Q: The target is a DUF3211 domain-containing protein from Metallosphaera.

Target sequence: MILELSVGTSHDVESLRIILSDPYFVLPAIFPSIKELKILGGSFQGYANYLGIEHEVSGNIYISKNEVTYPFTLSKGKNLGAGKLTFYLTPGRVLIRLEYEGWMERLAGGLLRGWVKKFSNDLEEKVRMERIKRKI

Starting nanobody, numbered sequentially along the chain: QVQLVESGGGLVQAGGSLRLSCAASGFISSFLLIAWFRRAPGKEREFVAAILIEDGSTFYTDSVKGRFTISRDHAKNTVSLQMNSLRPEDTAVYYCATSDKETFKEYWGQGTRVTVSA

Modelled complex:
């Protein structure tokens, strides 16, 4: 499954890169199922529960000037799903790309699509509020 | 508050059919999905079927594929689970569940009992 969403923004690329590279901002907003999240260097690990289905999420964060990438794995026991969330940053626009395959690909992919769409709709205001908090 | 009410459970012979319904007190358009789960005596709750509200995509656990059909009735604001070719191992309490697309709060029905006799 691959999803691409283009979002208009008034925020500058540098502010977006700073905020969207923060896993404590991005991951709970996109994965509402996350109950715990730990960040270790460029890695993250979380425990999640959605409608009684317990699972883990883990991955890495890669940052460049105009791109922030979150490769991740969903796991439940031996069942694995692999995904990648990418923010492409250009003046006036954020392109959000989500890829997912593996464990329950169609259902998990559909839920992730819904969650990413919700995040994209909220992005302008959530970034505005976060910039105020960080004084940037 | 969202309330979900299941109906349509009962006793049926193996090979028979039942149609379960899930009625919601709010607009189904506010949900990400409606899903059916079941719990057999002494077992953990397991996923059965789901429908994504935005695009109508449907999903099934392997043991029910080709036998069960989940569908949405816009006019009645309900989601149904048509269960055909029922087997004794389908015997369980069936629950509908949802998640709000804005708050992500999860809601569960009280369940409807399905018994499939040999």
């Amino acid at each position: 499954m691959i999803l691409e969403l283009s979002v208009g923004t008034s925020h500058d690329v540098e502010s977006l890169r700073i905020i969207l590279s923060d896993p404590y901002f991005v991951l709970p907003a996109i994965f509402p199922s996350i109950k715990e999240l730990k960040i270790l260097g460029g890695s993250f690990q979380g425990y999640a529960n959605y409608l009684g289905i317990e699972h883990e999420v883990s991955g890495n964060i890669y940052i460049s000037k105009n791109e922030v990438t979150y490769p991740f794995t969903l796991s439940k026991g031996k069942n694995l799903g692999a995904g990648k969330l990418t923010f492409y940053l250009t003046p006036g626009r954020v392109l959000i790309r989500l890829e997912y395959e593996g464990w329950m690909e169609r259902l998990a992919g559909g839920l992730l699509r819904g969650w990413v769409k919700k995040f994209s709709n909220d992005l302008e205001e959530k970034v505005r509020m976060e910039r105020i908090k960080r004084k940037i | 508050q969202v309330q979900l009410v299941e109906s349509g459970g009962g006793l049926v012979q193996a090979g028979g059919s039942l149609r379960l319904s899930c009625a919601a007190s709010g607009f189904i358009s506010s949900f990400l999905l409606i899903a059916w789960f079941r719990r057999a005596p002494g077992k953990e709750r397991e996923f059965v079927a789901a429908i994504l509200i935005e695009d109508g995509s449907t999903f099934y656990t392997d043991s029910v594929k080709g036998r069960f059909t989940i569908s949405r009735d816009h006019a009645k604001n309900t989601v149904s689970l048509q269960m055909n070719s029922l087997r004794p191992e389908d015997t369980a309490v069936y629950y509908c569940a949802t998640s709000d697309k804005e708050t992500f709060k999860e809601y569960w029905g009280q369940g409807t009992r399905v018994t499939v006799s040999a």

A: The structures and binding outcomes here are all computed predictions, not measurements.

Q: Is Leu52Phe + Phe59Tyr in the binder an upgrade?

A: Yes, a predicted upgrade, and it becomes the current lead. Both positions lie in CDR2. Leu52 meets only the target's Gly110, whereas Phe52 also reaches Leu107 and Leu111. Tyr59 keeps the contacts with target Arg106 and Leu107 and adds Met104. Fuller coverage of this largely nonpolar patch may explain the gain, though neither substitution can take sole credit.

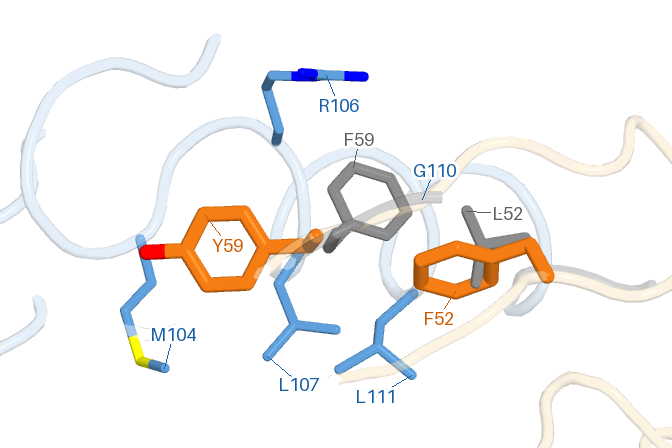
Leu52Phe + Phe59Tyr, with old side chains in gray, new ones in orange, and target Met104, Arg106, Leu107, Gly110 and Leu111 in blue. Each close-up shows one of several predicted models, with close polar atoms joined by dashes; the text counts only contacts that most of the models share.

Q: True or false: Glu106Leu weakens binding.

A: True, predicted binding is weaker. In CDR3, Glu106 rests against the target's Leu51 and hydrogen-bonds to its backbone. Leucine touches target Tyr50 and Leu51 but cannot make that bond, a likely cost. The binder's Phe104 gains a backbone hydrogen bond to Tyr50, but its framework residues Phe37 and Phe47 lose target Ile53 and Met104, respectively.

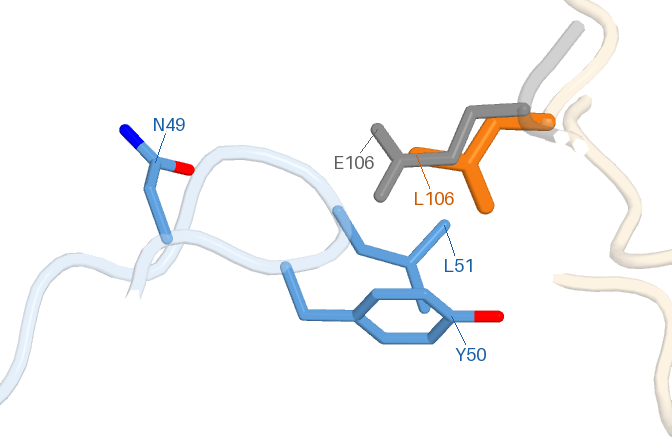
Glu106Leu beside target Asn49, Tyr50 and Leu51.

Q: Is binding preserved with Phe52Ser + Phe104Tyr?

A: No, it is predicted to fall sharply, and the binder cannot be placed reliably. In the current lead, Phe52 covers target Leu107, Gly110 and Leu111, while Phe104 in CDR3 lies against target Pro32, Trp115 and Lys118. Removing one ring and adding a hydroxyl to the other could disturb both patches.

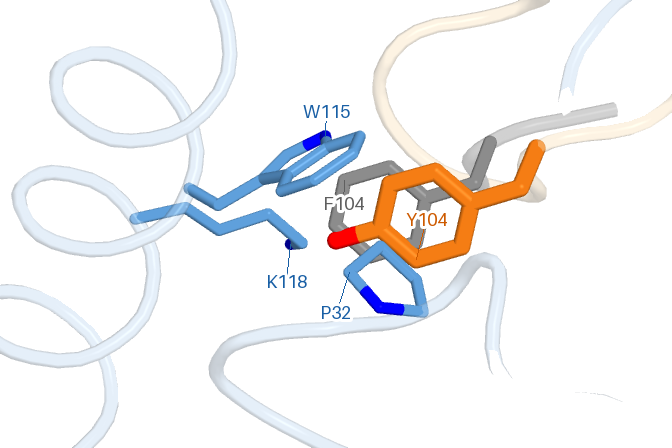
Phe104Tyr with target Pro32, Trp115 and Lys118.

Q: Does the Phe52Met variant bind less well than the current lead?

A: Yes, less well in the prediction. Methionine keeps target Gly110 but loses Leu107 and Leu111. Glycine leaves an open spot on the helix, which a broad ring probably spans better than a flexible chain.

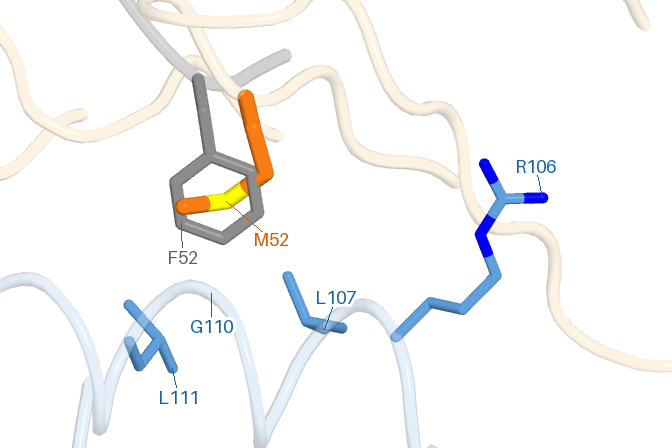
Phe52Met with target Arg106, Leu107, Gly110 and Leu111.

Q: Is Leu32Val + Leu33Val an upgrade?

A: No, a large predicted downgrade, with no trustworthy model of the complex. Both CDR1 leucines touch the target's Leu111 in the current lead. Valine may be too short to reach it, though this step cannot separate the two positions.

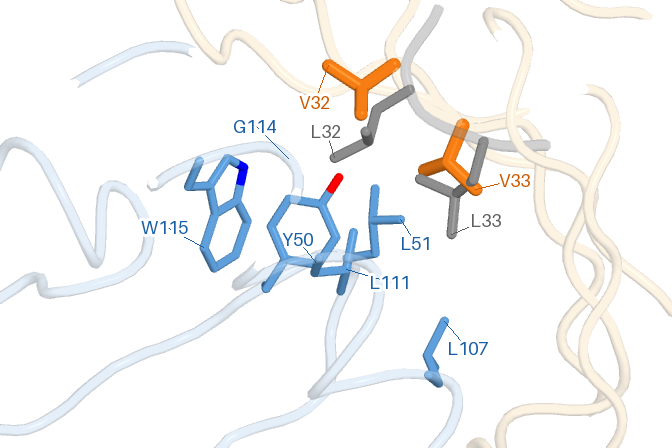
Leu32Val + Leu33Val near target Tyr50, Leu51, Leu111 and Trp115.

Q: True or false: Leu33Tyr makes the nanobody a weaker binder.

A: True, it is expected to be far weaker. Leu33 sits against target Leu111, and the tyrosine variant has no dependable binding position. A bulky ring with a polar tip may not fit this nonpolar spot.

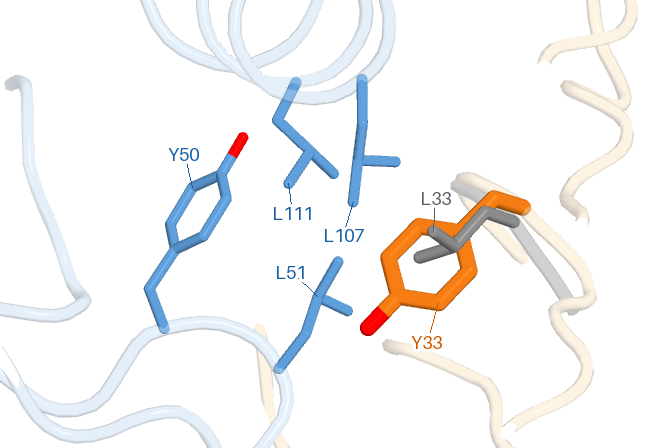
Leu33Tyr with target Tyr50, Leu51, Leu107 and Leu111.

Q: Is binding preserved in the Tyr59Trp variant?

A: Yes, predicted binding is essentially preserved, and the current lead stays. Tryptophan keeps target Arg106 and Leu107 but loses Met104, while the binder's Phe104 gains a backbone hydrogen bond to target Tyr50. A larger ring seems to offer no net benefit.

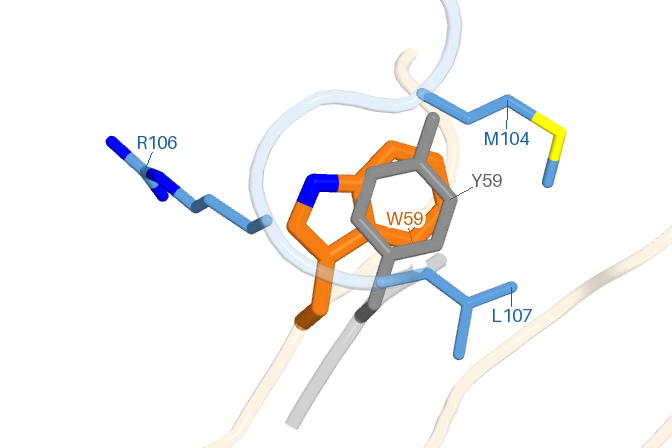
Tyr59Trp beside target Met104, Arg106 and Leu107.

Q: Does the Ile34Val variant bind less well than the current lead?

A: No, it is predicted to bind better, and Val34 is carried forward. Neither residue at this CDR1 position makes lasting contact with the target, though binder Phe104 gains the backbone hydrogen bond to target Tyr50. A smaller side chain might let the loops settle differently, but that bond also appears in variants that do not improve, so the contacts leave the gain unexplained.

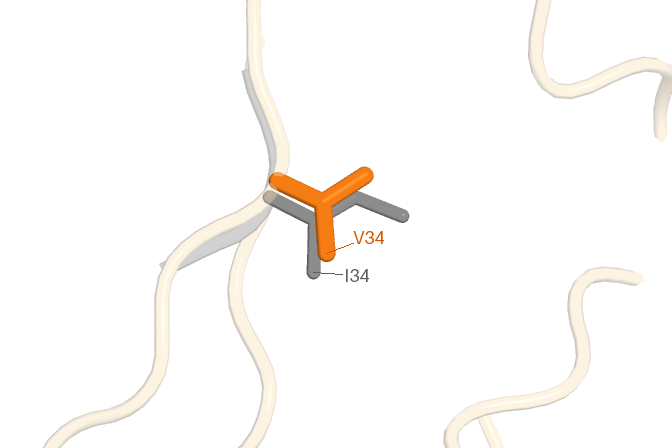
Ile34Val, with no target residue close enough to be drawn.

Q: Is Phe104Leu an upgrade?

A: No, a steep computed downgrade. Phe104 contacts target Pro32, Tyr50, Trp115 and Lys118, whereas leucine keeps only Pro32 and loses the backbone hydrogen bond. Binder Leu32 picks up Trp115, but binder Leu33 loses target Leu51. This site, lined with rings and the lysine's carbon chain, appears to suit a flat aromatic group.

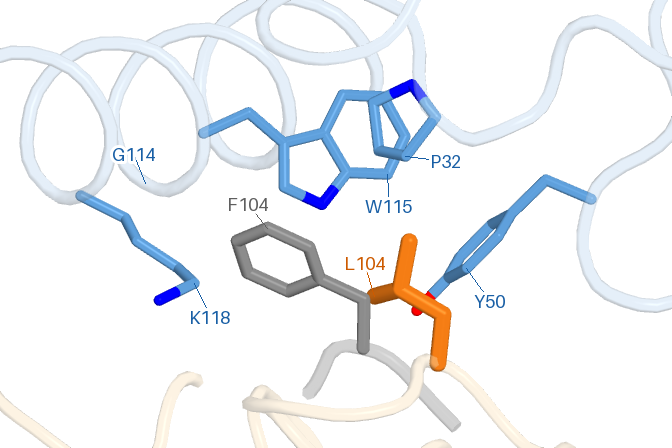
Phe104Leu among target Pro32, Tyr50, Trp115 and Lys118.

Q: True or false: Leu32Ile weakens binding.

A: True, modelled binding weakens. Leu32 only grazes target Leu111, Gly114 and Trp115, and isoleucine just brushes Tyr50, Leu111 and Trp115. However, binder Leu33 loses target Leu51, and binder Phe104 loses its bond to Tyr50. Branching close to the backbone may unsettle these neighbors.

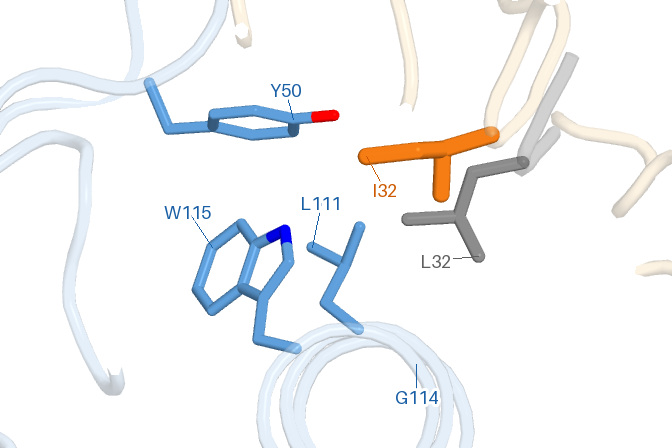
Leu32Ile near target Tyr50, Leu111, Gly114 and Trp115.

Q: Is binding preserved with Tyr59Phe + Ser99Val?

A: No, it is greatly reduced in the prediction. Ser99 in CDR3 touches and hydrogen-bonds to target Tyr50, while valine, lacking a hydroxyl, meets Leu51 instead. Phe59 keeps target Arg106 but loses Leu107. Binder Leu32 gains target Gly114, and binder Leu33 loses Leu51. The missing hydrogen bond is a plausible cause, but this step does not isolate it.

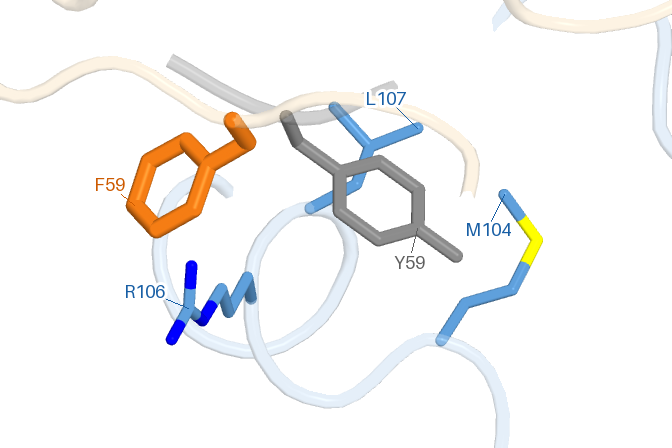
Tyr59Phe beside target Met104, Arg106 and Leu107.

Q: Does Phe104Tyr alone bind less well than the current lead?

A: Yes, it is predicted to bind less well. Tyrosine retains target Pro32, Trp115 and Lys118 but loses both the packing and the backbone hydrogen bond with Tyr50. Binder Leu32 gains Trp115, while binder Leu33 loses target Leu51. The added hydroxyl seems to be poorly accommodated.

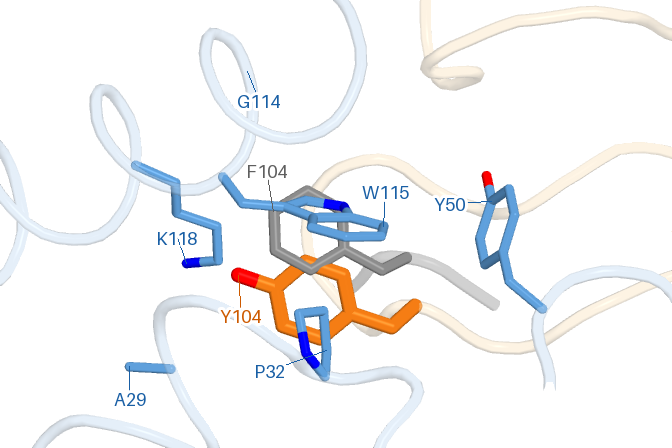
Phe104Tyr among target Ala29, Pro32, Tyr50, Trp115 and Lys118.

Q: Is Phe52Leu + Glu106Asp an upgrade?

A: No, a major predicted downgrade, leaving the binding arrangement uncertain. Leucine removes the ring over target Leu107, Gly110 and Leu111. Aspartate keeps glutamate's charge but may be too short to bond to the backbone of target Leu51. Either or both could be responsible.

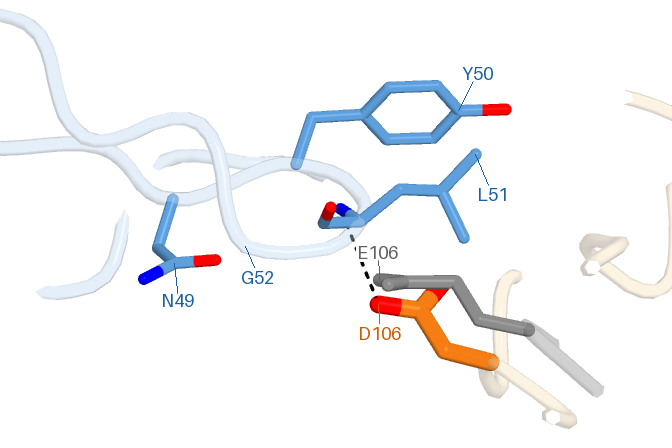
Glu106Asp beside target Asn49, Tyr50, Leu51 and Gly52.

Q: True or false: Tyr59Val makes the nanobody a weaker binder.

A: False, it becomes a stronger predicted binder and the current lead. Valine touches target Arg106 and Leu107 just as tyrosine does, so the contacts do not explain the gain. A compact nonpolar side chain appears sufficient here.

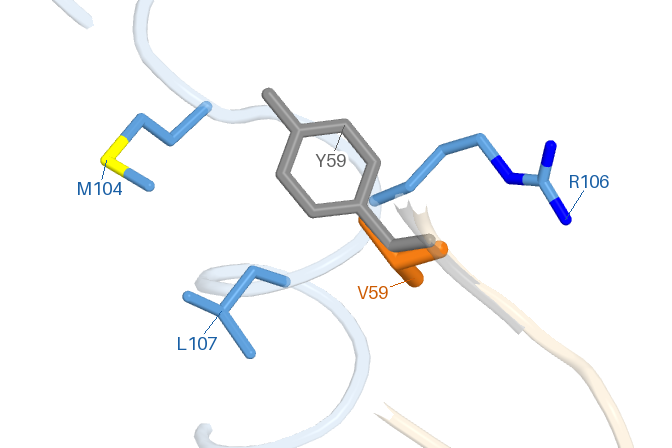
Tyr59Val beside target Met104, Arg106 and Leu107.

Q: Is binding preserved with Thr98Val + Phe104Ile?

A: No, computed binding is reduced. At position 98 in CDR3, both residues only skim target Leu51. Ile104 keeps target Pro32, Tyr50, Trp115 and Lys118, along with the backbone hydrogen bond. With the same partners throughout, the contacts reveal no cause.

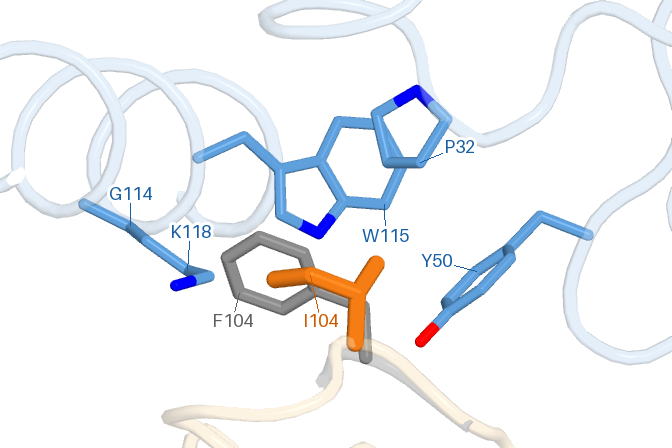
Phe104Ile among target Pro32, Tyr50, Trp115 and Lys118.

Q: Does the Val59Glu variant bind less well than the current lead?

A: Yes, less well as modelled. Glutamate still touches target Arg106 but forms no salt bridge with it, and it loses Leu107. Nonpolar contact seems more useful here than an opposite charge near the arginine.

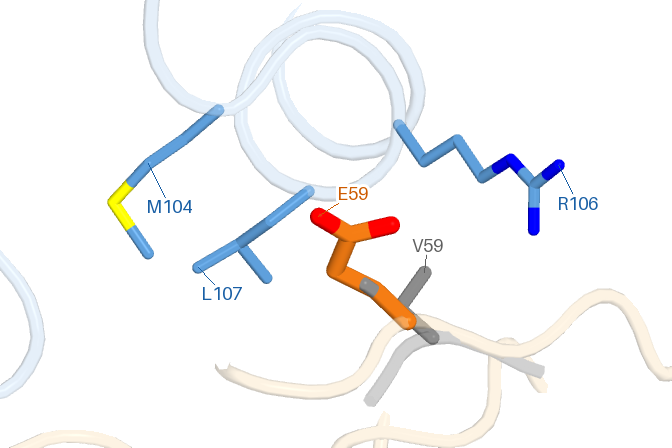
Val59Glu beside target Met104, Arg106 and Leu107.

Q: Is Phe104Ile alone an upgrade?

A: No, a predicted downgrade even without Thr98Val. Isoleucine again keeps phenylalanine's partners and the bond to target Tyr50, and binder Glu102 adds a backbone hydrogen bond to target Lys118. These contacts do not account for the loss, though a ring may fill the site more snugly.

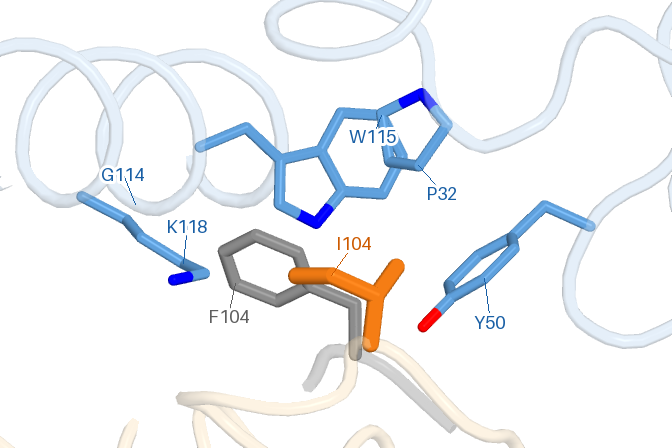
Phe104Ile with target Pro32, Tyr50, Gly114, Trp115 and Lys118.

Q: Which design is best overall?

A: The one carrying Ile34Val + Leu52Phe + Phe59Val relative to the start. It is predicted to bind far better than the starting nanobody, with a confidently modelled interface.

Final sequence: QVQLVESGGGLVQAGGSLRLSCAASGFISSFLLVAWFRRAPGKEREFVAAIFIEDGSTVYTDSVKGRFTISRDHAKNTVSLQMNSLRPEDTAVYYCATSDKETFKEYWGQGTRVTVSA

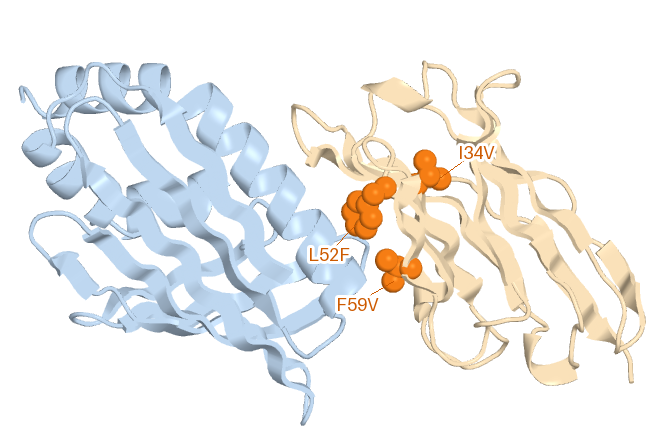
The whole final complex, with the target pale blue, the binder pale orange, and side chains that differ from the start as orange spheres.

Q: What does this target want from a binder?

A: The predictions favor a closely fitted nonpolar surface. On the binder, that means phenylalanine at 104 against target Pro32, Tyr50, Trp115 and Lys118, phenylalanine at 52 over target Gly110 and Leu111, and leucines at 32 and 33 against Leu111. Valine is favored at 59, beside target Arg106 and Leu107, and at 34, away from direct contact.

They also favor keeping the hydrogen bonds from binder Ser99 to target Tyr50 and from binder Glu106 to the backbone of target Leu51. The binder's framework residues Phe37, Phe47 and Trp108 add packing, its Thr58 makes a backbone hydrogen bond to target Arg106, and its Glu54 and Glu102 form salt bridges with target Lys117 and Lys118, although no step tests these positions.

The predictions argue against leucine, isoleucine or tyrosine at binder position 104, methionine at 52, isoleucine at 32, tyrosine at 33, glutamate at 59 and leucine at 106.